Mutating a minibinder against a Rhodobacterales HPt domain-containing protein

Target, an HPt domain-containing protein from Rhodobacterales: MIDWDRIKELRDEIGAEDFAEVAEMFVSEVDASIDTLRTSPNMGTLGEDLHFLKGSALNLGFAELSRLCQEGEIAARAGNPETVDIGQVVSTYDASKEQFLNSALVKGAA

Starting binder, 90 residues: SLMVIDIFHEKGSPRVRVRIYRKRKGEPWELVKDAYIYNPSGKPYTKEEVEAIAREFENLVRAMGITDYTVSEVQDEDTGDIAILIVARP

In silico complex, binder last:
């Protein structure tokens, strides 16, 4: 689900307080993108949408989300955007975000 | 305050995406730049070239008089995509 080693590395590199601020930034960006996918996905731009999510997922260490975005991007670019399980992408993000925000790494930053 | 420079390279791409964010005390994060840098050769950037682009932004941060910054790099083992973050404290 989450690459905790990556998150610990980033937190150690930039410091707990700065890490919390940077994580908030990325979560806010991904929240907006996921809300669009949740409510009004566009099959014509889905590959691009998943590409943006993939970059943010890599920075947050959301490894499962990143994998799903990669798979979906490949399928959409191959002309099969309708095969992408958008519901799974959204639910994976929601679960990853919950685990991340409730973790000692994020809650302990305060 | 914080400034974040986010550099993303999809493996095999002739471009790098650069996003720059600023956080002022008491204010929300602001996206101040979102742009692509294209390889003039038209060929995919190598990892070394992506890292050189990041060093150019690091040099820019230093030219602004900022010495308190951190550079973090990760490469996705499965895709080869690269993310580089510069977190600067003006």
């Amino acid at each position: 689900m989450i690459d905790w080693d990556r998150i610990k590395e980033l937190r150690d590199e930039i410091g707990a307080e700065d890490f919390a601020e940077v994580a908030e930034m990325f979560v806010s960006e991904v929240d907006a993108s996921i809300d669009t996918l949740r409510t009004s996905p566009n099959m014509g731009t889905l590959g691009e949408d998943l590409h943006f999510l993939k970059g943010s997922a890599l920075n947050l260490g959301f490894a499962e989300l990143s994998r799903l975005c990669q798979e979906g991007e490949i399928a959409a670019r191959a002309g099969n955007p309708e095969t992408v399980d958008i519901g799974q992408v959204v639910s994976t993000y929601d679960a990853s975000k919950e685990q991340f925000l409730n973790s000692a790494l994020v809650k302990g930053a305060a | 305050s914080l400034m974040v420079i986010d550099i993303f390279h999809e493996k095999g791409s002739p471009r790098v995406r650069v996003r720059i964010y600023r956080k002022r005390k008491g204010e929300p994060w602001e996206l101040v730049k979102d742009a692509y840098i294209y390889n003039p050769s038209g060929k995919p950037y190598t990892k070394e070239e992506v890292e050189a682009i990041a060093r150019e932004f690091e040099n820019l941060v230093r030219a602004m008089g900022i010495t308190d910054y951190t550079v973090s790099e990760v490469q996705d083992e499965d895709t080869g995509d690269i993310a580089i973050l510069i977190v600067a404290r003006p």

The site was a helical surface of the target, with nonpolar residues such as Leu10, Ile14, Met25, Phe26 and Leu58 among charged ones such as Glu21, Glu29 and Lys54. The binder faced it with beta strands and loops. All structures and outcomes here came from computation rather than measurement. Each round mutated the incumbent, meaning the best binder so far, and was compared with it.

Round 1 tested Trp29→Gln + Leu85→Gly. Loop residue Trp29 had rested on target Glu21 and Met25 and hydrogen-bonded to the Glu21 backbone, while Leu85, on strand 5, touched target Leu10, Phe26 and Asn59. The pair was predicted to make binding far worse. The variant could not be placed reliably on the target, perhaps because it had lost so much nonpolar surface.

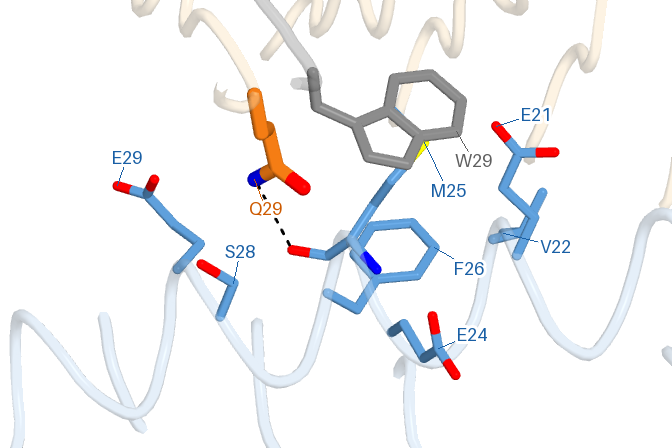
Trp29→Gln is shown near target Glu21 and Met25, with the old side chain gray, the new one orange and target residues blue. Each close-up shows one of several predicted models, with close polar atoms joined by dashes; some don't hold up in repeat predictions, and the text doesn't count them.

Round 2 tested Asp6→Leu + Thr70→Ser. Asp6, on strand 1, had touched target Phe26 and hydrogen-bonded to Asn59, and Thr70, on strand 4, lay against target Glu13 and Ile14. Our model suggested that the pair hindered recognition. Leu6 kept only the Phe26 contact, and Ser70 merely grazed its neighbors. A poorer fit at either position could have been responsible.

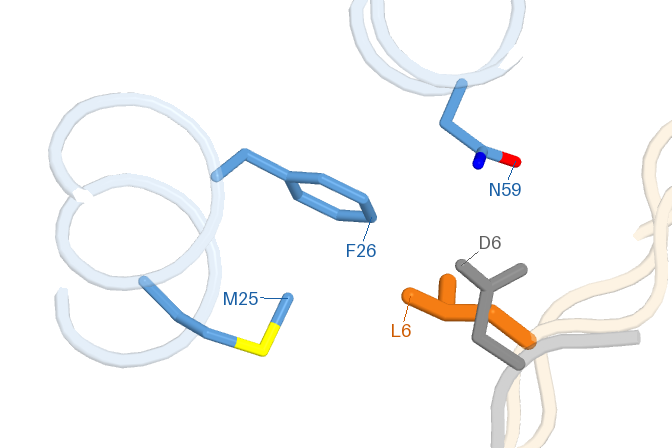
Asp6→Leu is shown with target Met25, Phe26 and Asn59.

Round 3 combined Val4→Thr + Arg19→Leu. Val4, on strand 1, had leaned on target Met25, and Arg19, on strand 2, formed a salt bridge with target Glu29. This sequence was predicted to bind more loosely. Both new side chains made only faint contact, and binder Thr70 left target Glu13. The lost packing and charge pairing probably outweighed a new hydrogen bond from binder Glu10 to target His51.

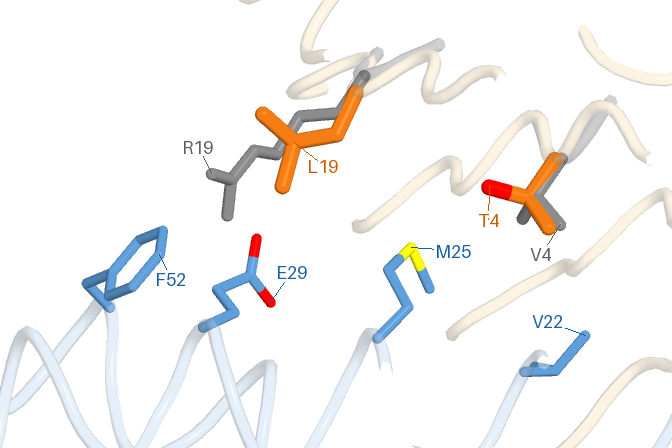
Val4→Thr + Arg19→Leu is shown with target Val22, Met25, Glu29 and Phe52.

Round 4 tested Arg89→Val on strand 5. The arginine had formed a salt bridge with target Asp18 and a hydrogen bond to the backbone of target Ile14. The mutation left predicted binding about the same, and the incumbent stayed. Val89 only brushed Asp18, suggesting that those polar links added little, as often happens where water competes for them.

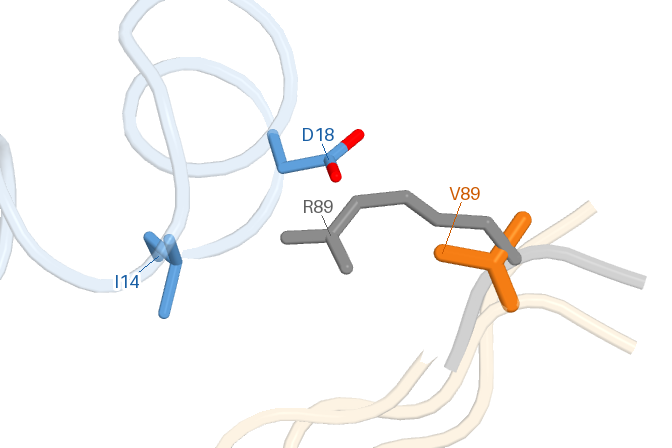
Arg89→Val is shown with target Ile14 and Asp18.

Round 5 combined Ser72→Ala + Ala83→Leu. Ser72, on strand 4, had hydrogen-bonded to target Arg6 and Glu13, and Ala83, on strand 5, sat against target Leu58. The model indicated poorer recognition. Ala72 lost those bonds, and Leu83 reached target Asn59 as well as Leu58. Binder Asp6 and Val74 lost their packing against target Phe26 and Leu58 respectively, so crowding may have compounded the missing hydroxyl.

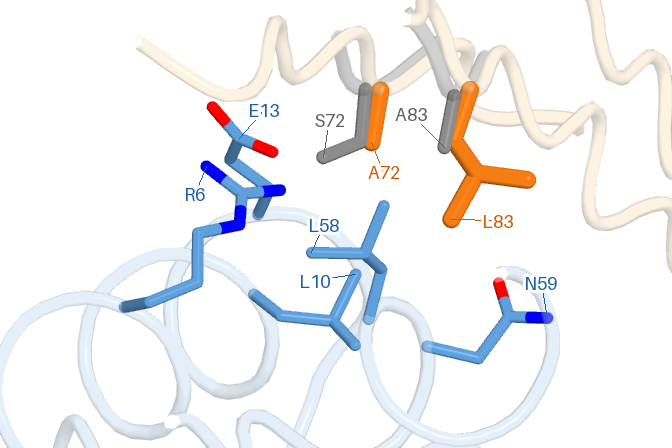
Ser72→Ala + Ala83→Leu is shown with target Arg6, Glu13, Leu58 and Asn59.

Round 6 tested Trp29→Thr + Ala83→Gln, replacing the ring over target Glu21 and Met25 and the methyl against target Leu58. The sequence was expected to bind more loosely. Thr29 kept only Met25, Gln83 met target Asn59 instead of Leu58, and target Phe26 traded binder Asp6 for Tyr21. Losing the ring, adding bulk at 83, or both could explain the result.

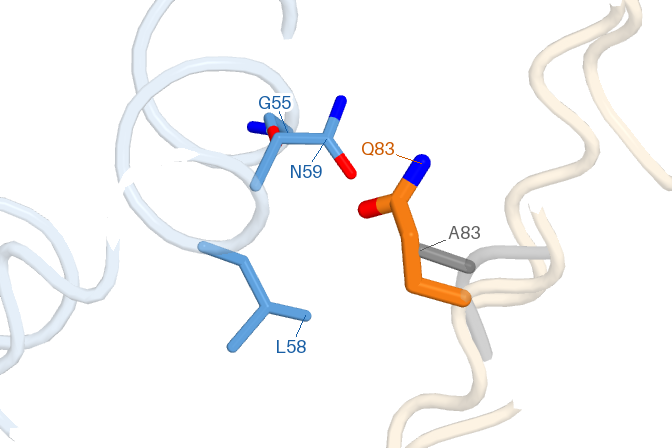
Ala83→Gln is shown with target Gly55, Leu58 and Asn59.

Round 7 tested Thr70→Asp, where threonine had touched target Glu13 and Ile14. The mutation made predicted binding better, and the variant became the incumbent. Asp70 retained only the Ile14 contact. The contacts did not explain why an acid near target Glu13 should help.

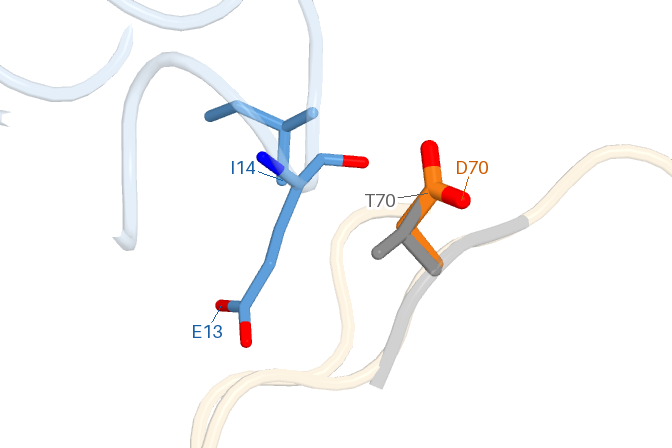
Thr70→Asp is shown with target Glu13 and Ile14.

Round 8 combined Arg17→Tyr + Glu73→Arg. Arg17, on strand 2, had lain against target Phe52, and binder Glu73, on strand 4, grazed target Arg6. Our model suggested enhanced recognition, and both mutations were carried forward. Tyr17 scarcely reached Phe52, Arg73 brushed target Arg6 and Glu9, and binder Tyr36 gained a hydrogen bond to target Glu48. Positive charge near Glu9 may have helped, but neither mutation was tested alone.

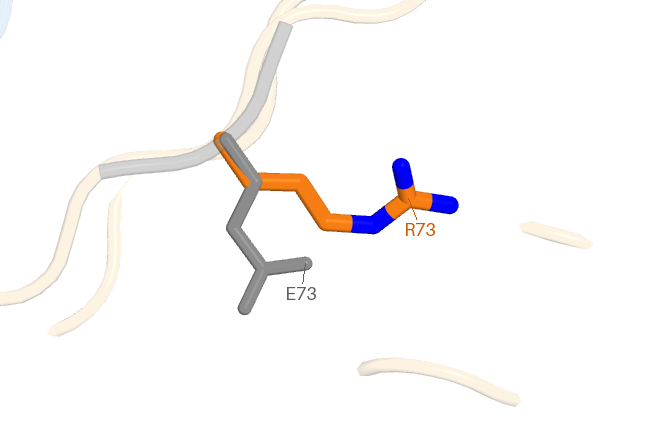
Binder Glu73→Arg is shown, with no target residue close enough to draw.

Round 9 tested Glu10→Gln + Leu85→Phe. Loop residue Glu10 had touched target His51 and formed salt bridges with target Lys54 and Arg77, close to the target's like-charged Glu73. Leu85 touched target Phe26. The sequence was predicted to bind far more loosely. Gln10 hydrogen-bonded to His51 but lost the salt bridges, while Phe85 met target Leu10, Val22, Phe26 and Asn59. Lost charge pairing or an oversized ring were both plausible causes.

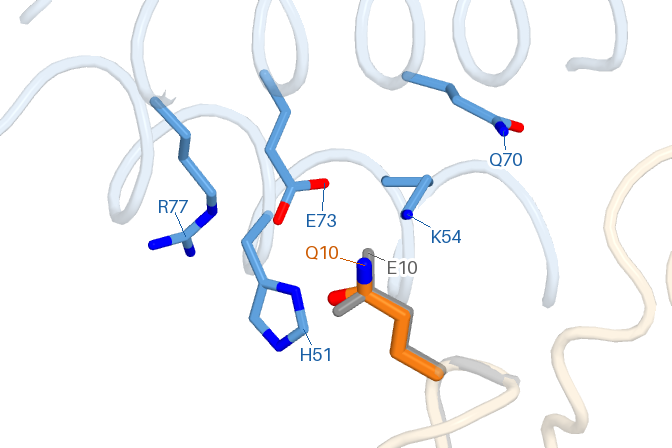
Glu10→Gln is shown with target His51, Lys54, Glu73 and Arg77.

Round 10 combined Lys23→Tyr + Leu85→Arg. Lys23, on strand 2, had skimmed target Glu21 and Glu24, and Leu85 rested on target Phe26. Together they made computed binding far worse. No dependable bound arrangement emerged. Forcing a charge into a nonpolar patch was a likely cause, though Tyr23 could have contributed.

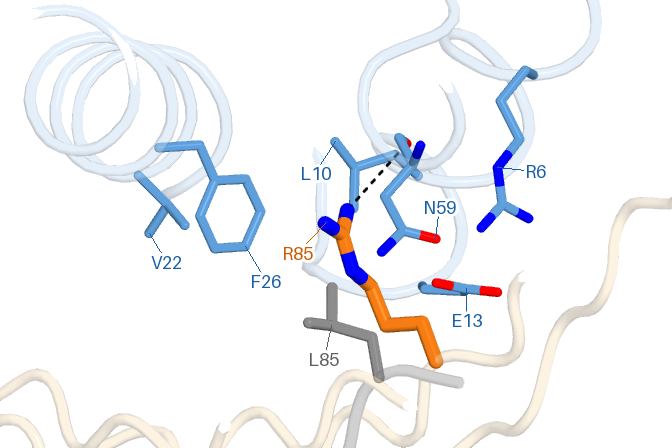
Leu85→Arg is shown with target Leu10, Val22, Phe26 and Asn59.

Round 11 tested Tyr36→Phe + Val74→Phe. Tyr36, on strand 3, had hydrogen-bonded to target Glu48, and Val74, on strand 4, touched target Arg6 and Leu58. Modelled recognition was essentially unaffected, and neither mutation was kept. Phe36 traded its bond for contact with target His51, and Phe74 kept the same partners. Binder Phe8 and Glu10 gained packing against target Leu58 and Lys54 respectively, apparently without net benefit.

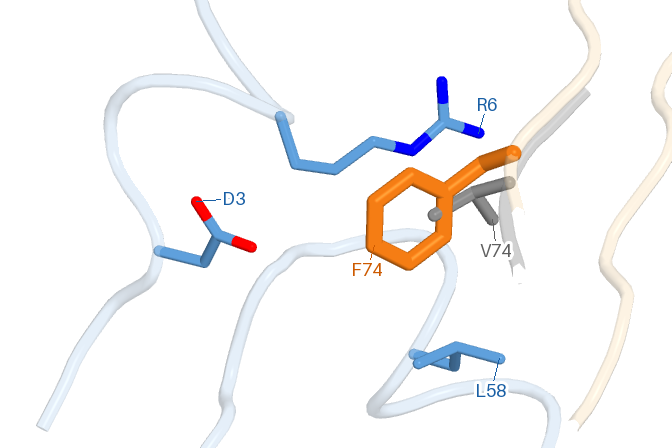
Val74→Phe is shown with target Asp3, Arg6 and Leu58.

Round 12 combined Phe8→Leu + Trp29→Asn. Phe8, on strand 1, had covered target His51, Lys54 and Gly55, and Trp29 covered target Glu21 and Met25. This sequence was predicted to bind more loosely. Leu8 lost Lys54, while Asn29 left Glu21 and hydrogen-bonded to target Glu29 and the Met25 backbone. Binder Lys23 gained a salt bridge with Glu21. The new polar links apparently could not replace broad aromatic surfaces.

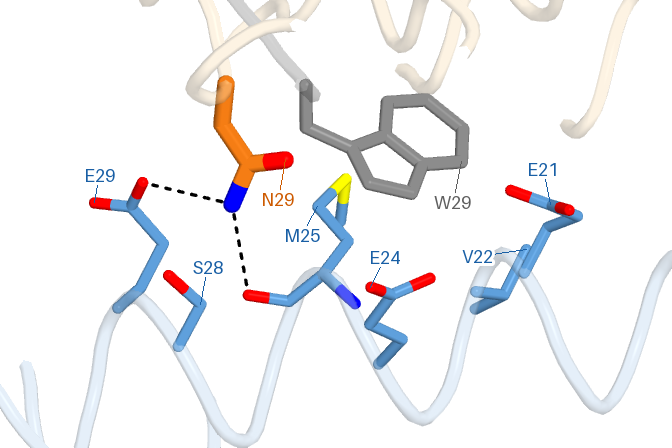
Trp29→Asn is shown with target Glu21, Met25 and Glu29.

Round 13 tested Lys23→Asn + Asp81→Tyr. Lys23 had lightly touched target Glu21 and Glu24, and Asp81, on strand 5, formed a salt bridge with target Lys54. The pair made predicted binding far worse. Asn23 hydrogen-bonded to Glu21, Tyr81 hydrogen-bonded to Lys54 and touched target Gln70, and binder Glu10 lost its packing against target His51. A bulky neutral ring probably suited Lys54 less than a carboxylate, although that change was not isolated.

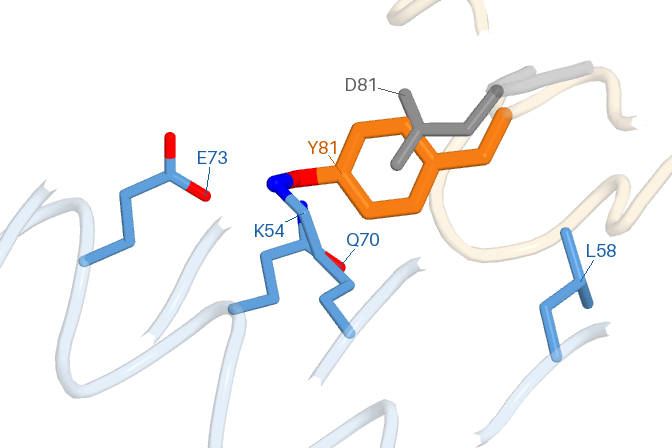
Asp81→Tyr is shown with target Lys54 and Gln70.

Round 14 tested Glu77→Lys at a binder loop position with no persistent target contact. Our model suggested about the same recognition, and the incumbent stayed. Lys77 also found no lasting partner, which probably explained why reversing the charge mattered so little.

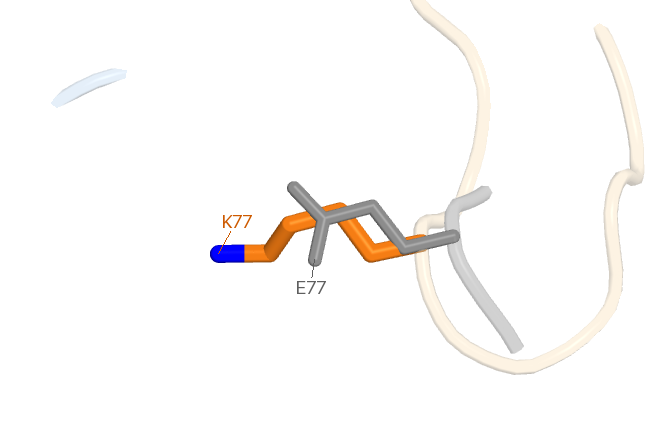
Binder Glu77→Lys is shown, with no target residue near enough to draw.

Round 15 combined Glu58→Met + Asp70→Thr. Binder Glu58, in helix 1, had no regular target partner, and Asp70 touched target Ile14. The sequence was predicted to bind about as tightly and was not adopted. Met58 stayed out of contact, and Thr70 regained target Glu13. Undoing round 7 without a clear penalty suggested that the benefit of Asp70 depended on the rest of the sequence.

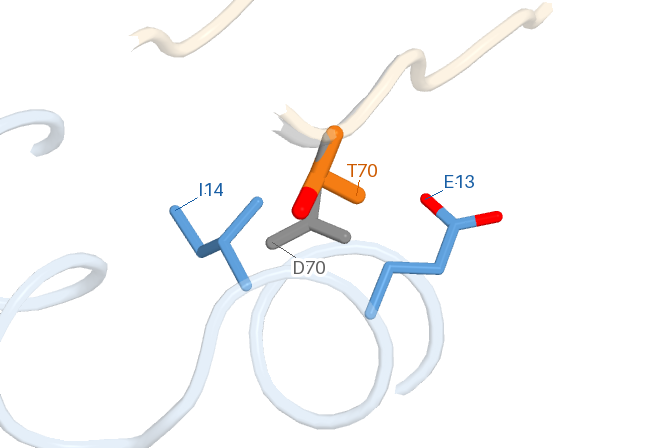
Asp70→Thr is shown with target Glu13 and Ile14.

Round 16 tested Asp6→Thr + Tyr17→Asp. Asp6 had touched target Phe26 and hydrogen-bonded to Asn59, while Tyr17 grazed target Phe52. The pair made predicted binding better and entered the incumbent. Thr6 kept only Phe26, and Asp17 hydrogen-bonded to target His51, while binder Arg15 and Tyr36 lost their links to target Glu48. The gain may have come from the new bond or from a small neutral side chain beside Phe26.

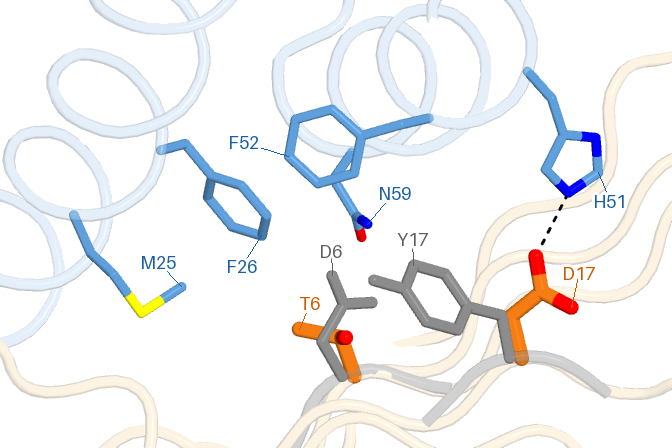
Asp6→Thr + Tyr17→Asp is shown with target Phe26, His51, Phe52 and Asn59.

Round 17 tested Leu85→Lys, where leucine had nestled against target Leu10 and Phe26. The model indicated greatly hindered recognition. Lys85 kept those contacts and hydrogen-bonded to target Asn59. Other polar links formed to target Glu29 and Glu48, while binder Ser72 lost its bond to target Arg6. The cost of stripping water from a charge among nonpolar residues probably exceeded the gains.

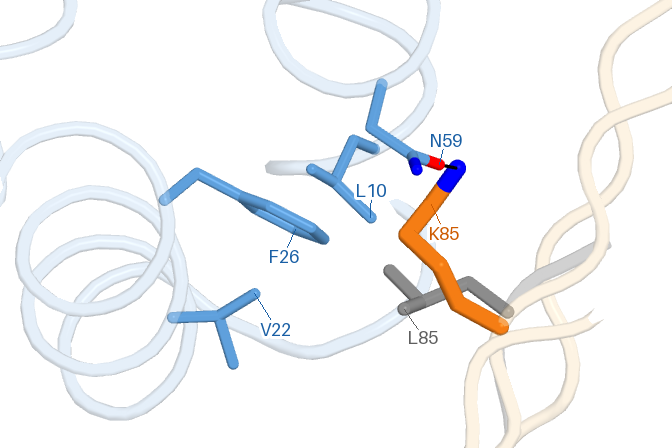
Leu85→Lys is shown with target Leu10, Val22, Phe26 and Asn59.

Round 18 combined the loop mutations Lys43→Arg + Thr79→Ser. Lys43 had made no lasting contact, and Thr79 touched target Gln70. The sequence was predicted to bind with roughly unchanged tightness and was not kept. Arg43 remained unengaged, Ser79 only brushed Gln70, and binder Arg15 regained a salt bridge with target Glu48. The threonine methyl seemed to matter little.

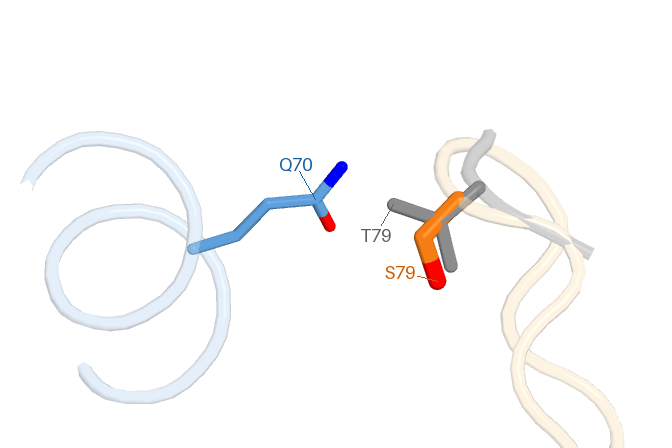
Thr79→Ser is shown with target Gln70.

The best design overall came from round 16: SLMVITIFHEKGSPRVDVRIYRKRKGEPWELVKDAYIYNPSGKPYTKEEVEAIAREFENLVRAMGITDYDVSRVQDEDTGDIAILIVARP

Relative to the start, it carried Asp6→Thr + Arg17→Asp + Thr70→Asp + Glu73→Arg. It was predicted to bind far better, and its interface was modelled with confidence.

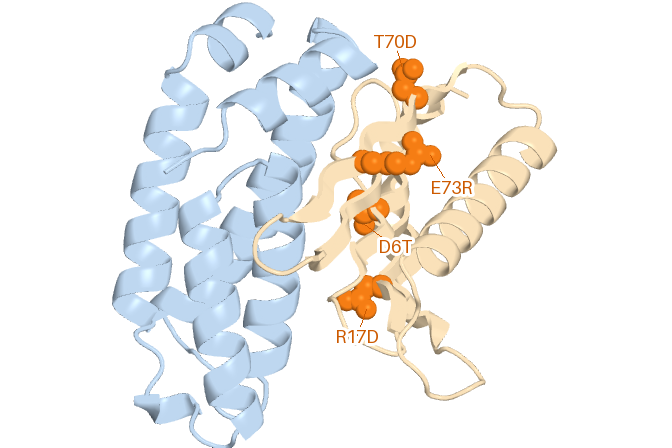
The whole final complex is shown with the target pale blue, the binder pale orange and side chains that differ from the start as orange spheres.

Against this target, the predictions most clearly favored a medium-sized nonpolar side chain at binder position 85, facing target Leu10 and Phe26. Every variant lacking that leucine fared far worse, although only lysine was tested alone. With evidence from paired mutations only, they also favored aromatic Trp29 over target Met25, aromatic Phe8 over target His51 and Gly55, nonpolar Val4, small Ala83 against target Leu58, and the Ser72 hydroxyl beside target Arg6 and Glu13.

Around these contacts, the predictions favored complementary charges, with binder Glu10 and Asp81 near target Lys54 and binder Arg19 opposite target Glu29. Small, neutral Thr6 and hydrogen-bonding Asp17 were favored as a pair, while the case for binder Asp70 and Arg73 was less clear. Binder positions 36, 43, 58, 74, 77, 79 and 89 tolerated the mutations tried. The changes to avoid, by these predictions, were charge or a large change of size at 85, bulk at 83, loss of the aromatic rings at 8 and 29, and loss of the acids facing target Lys54, even when the replacement offered a new hydrogen bond.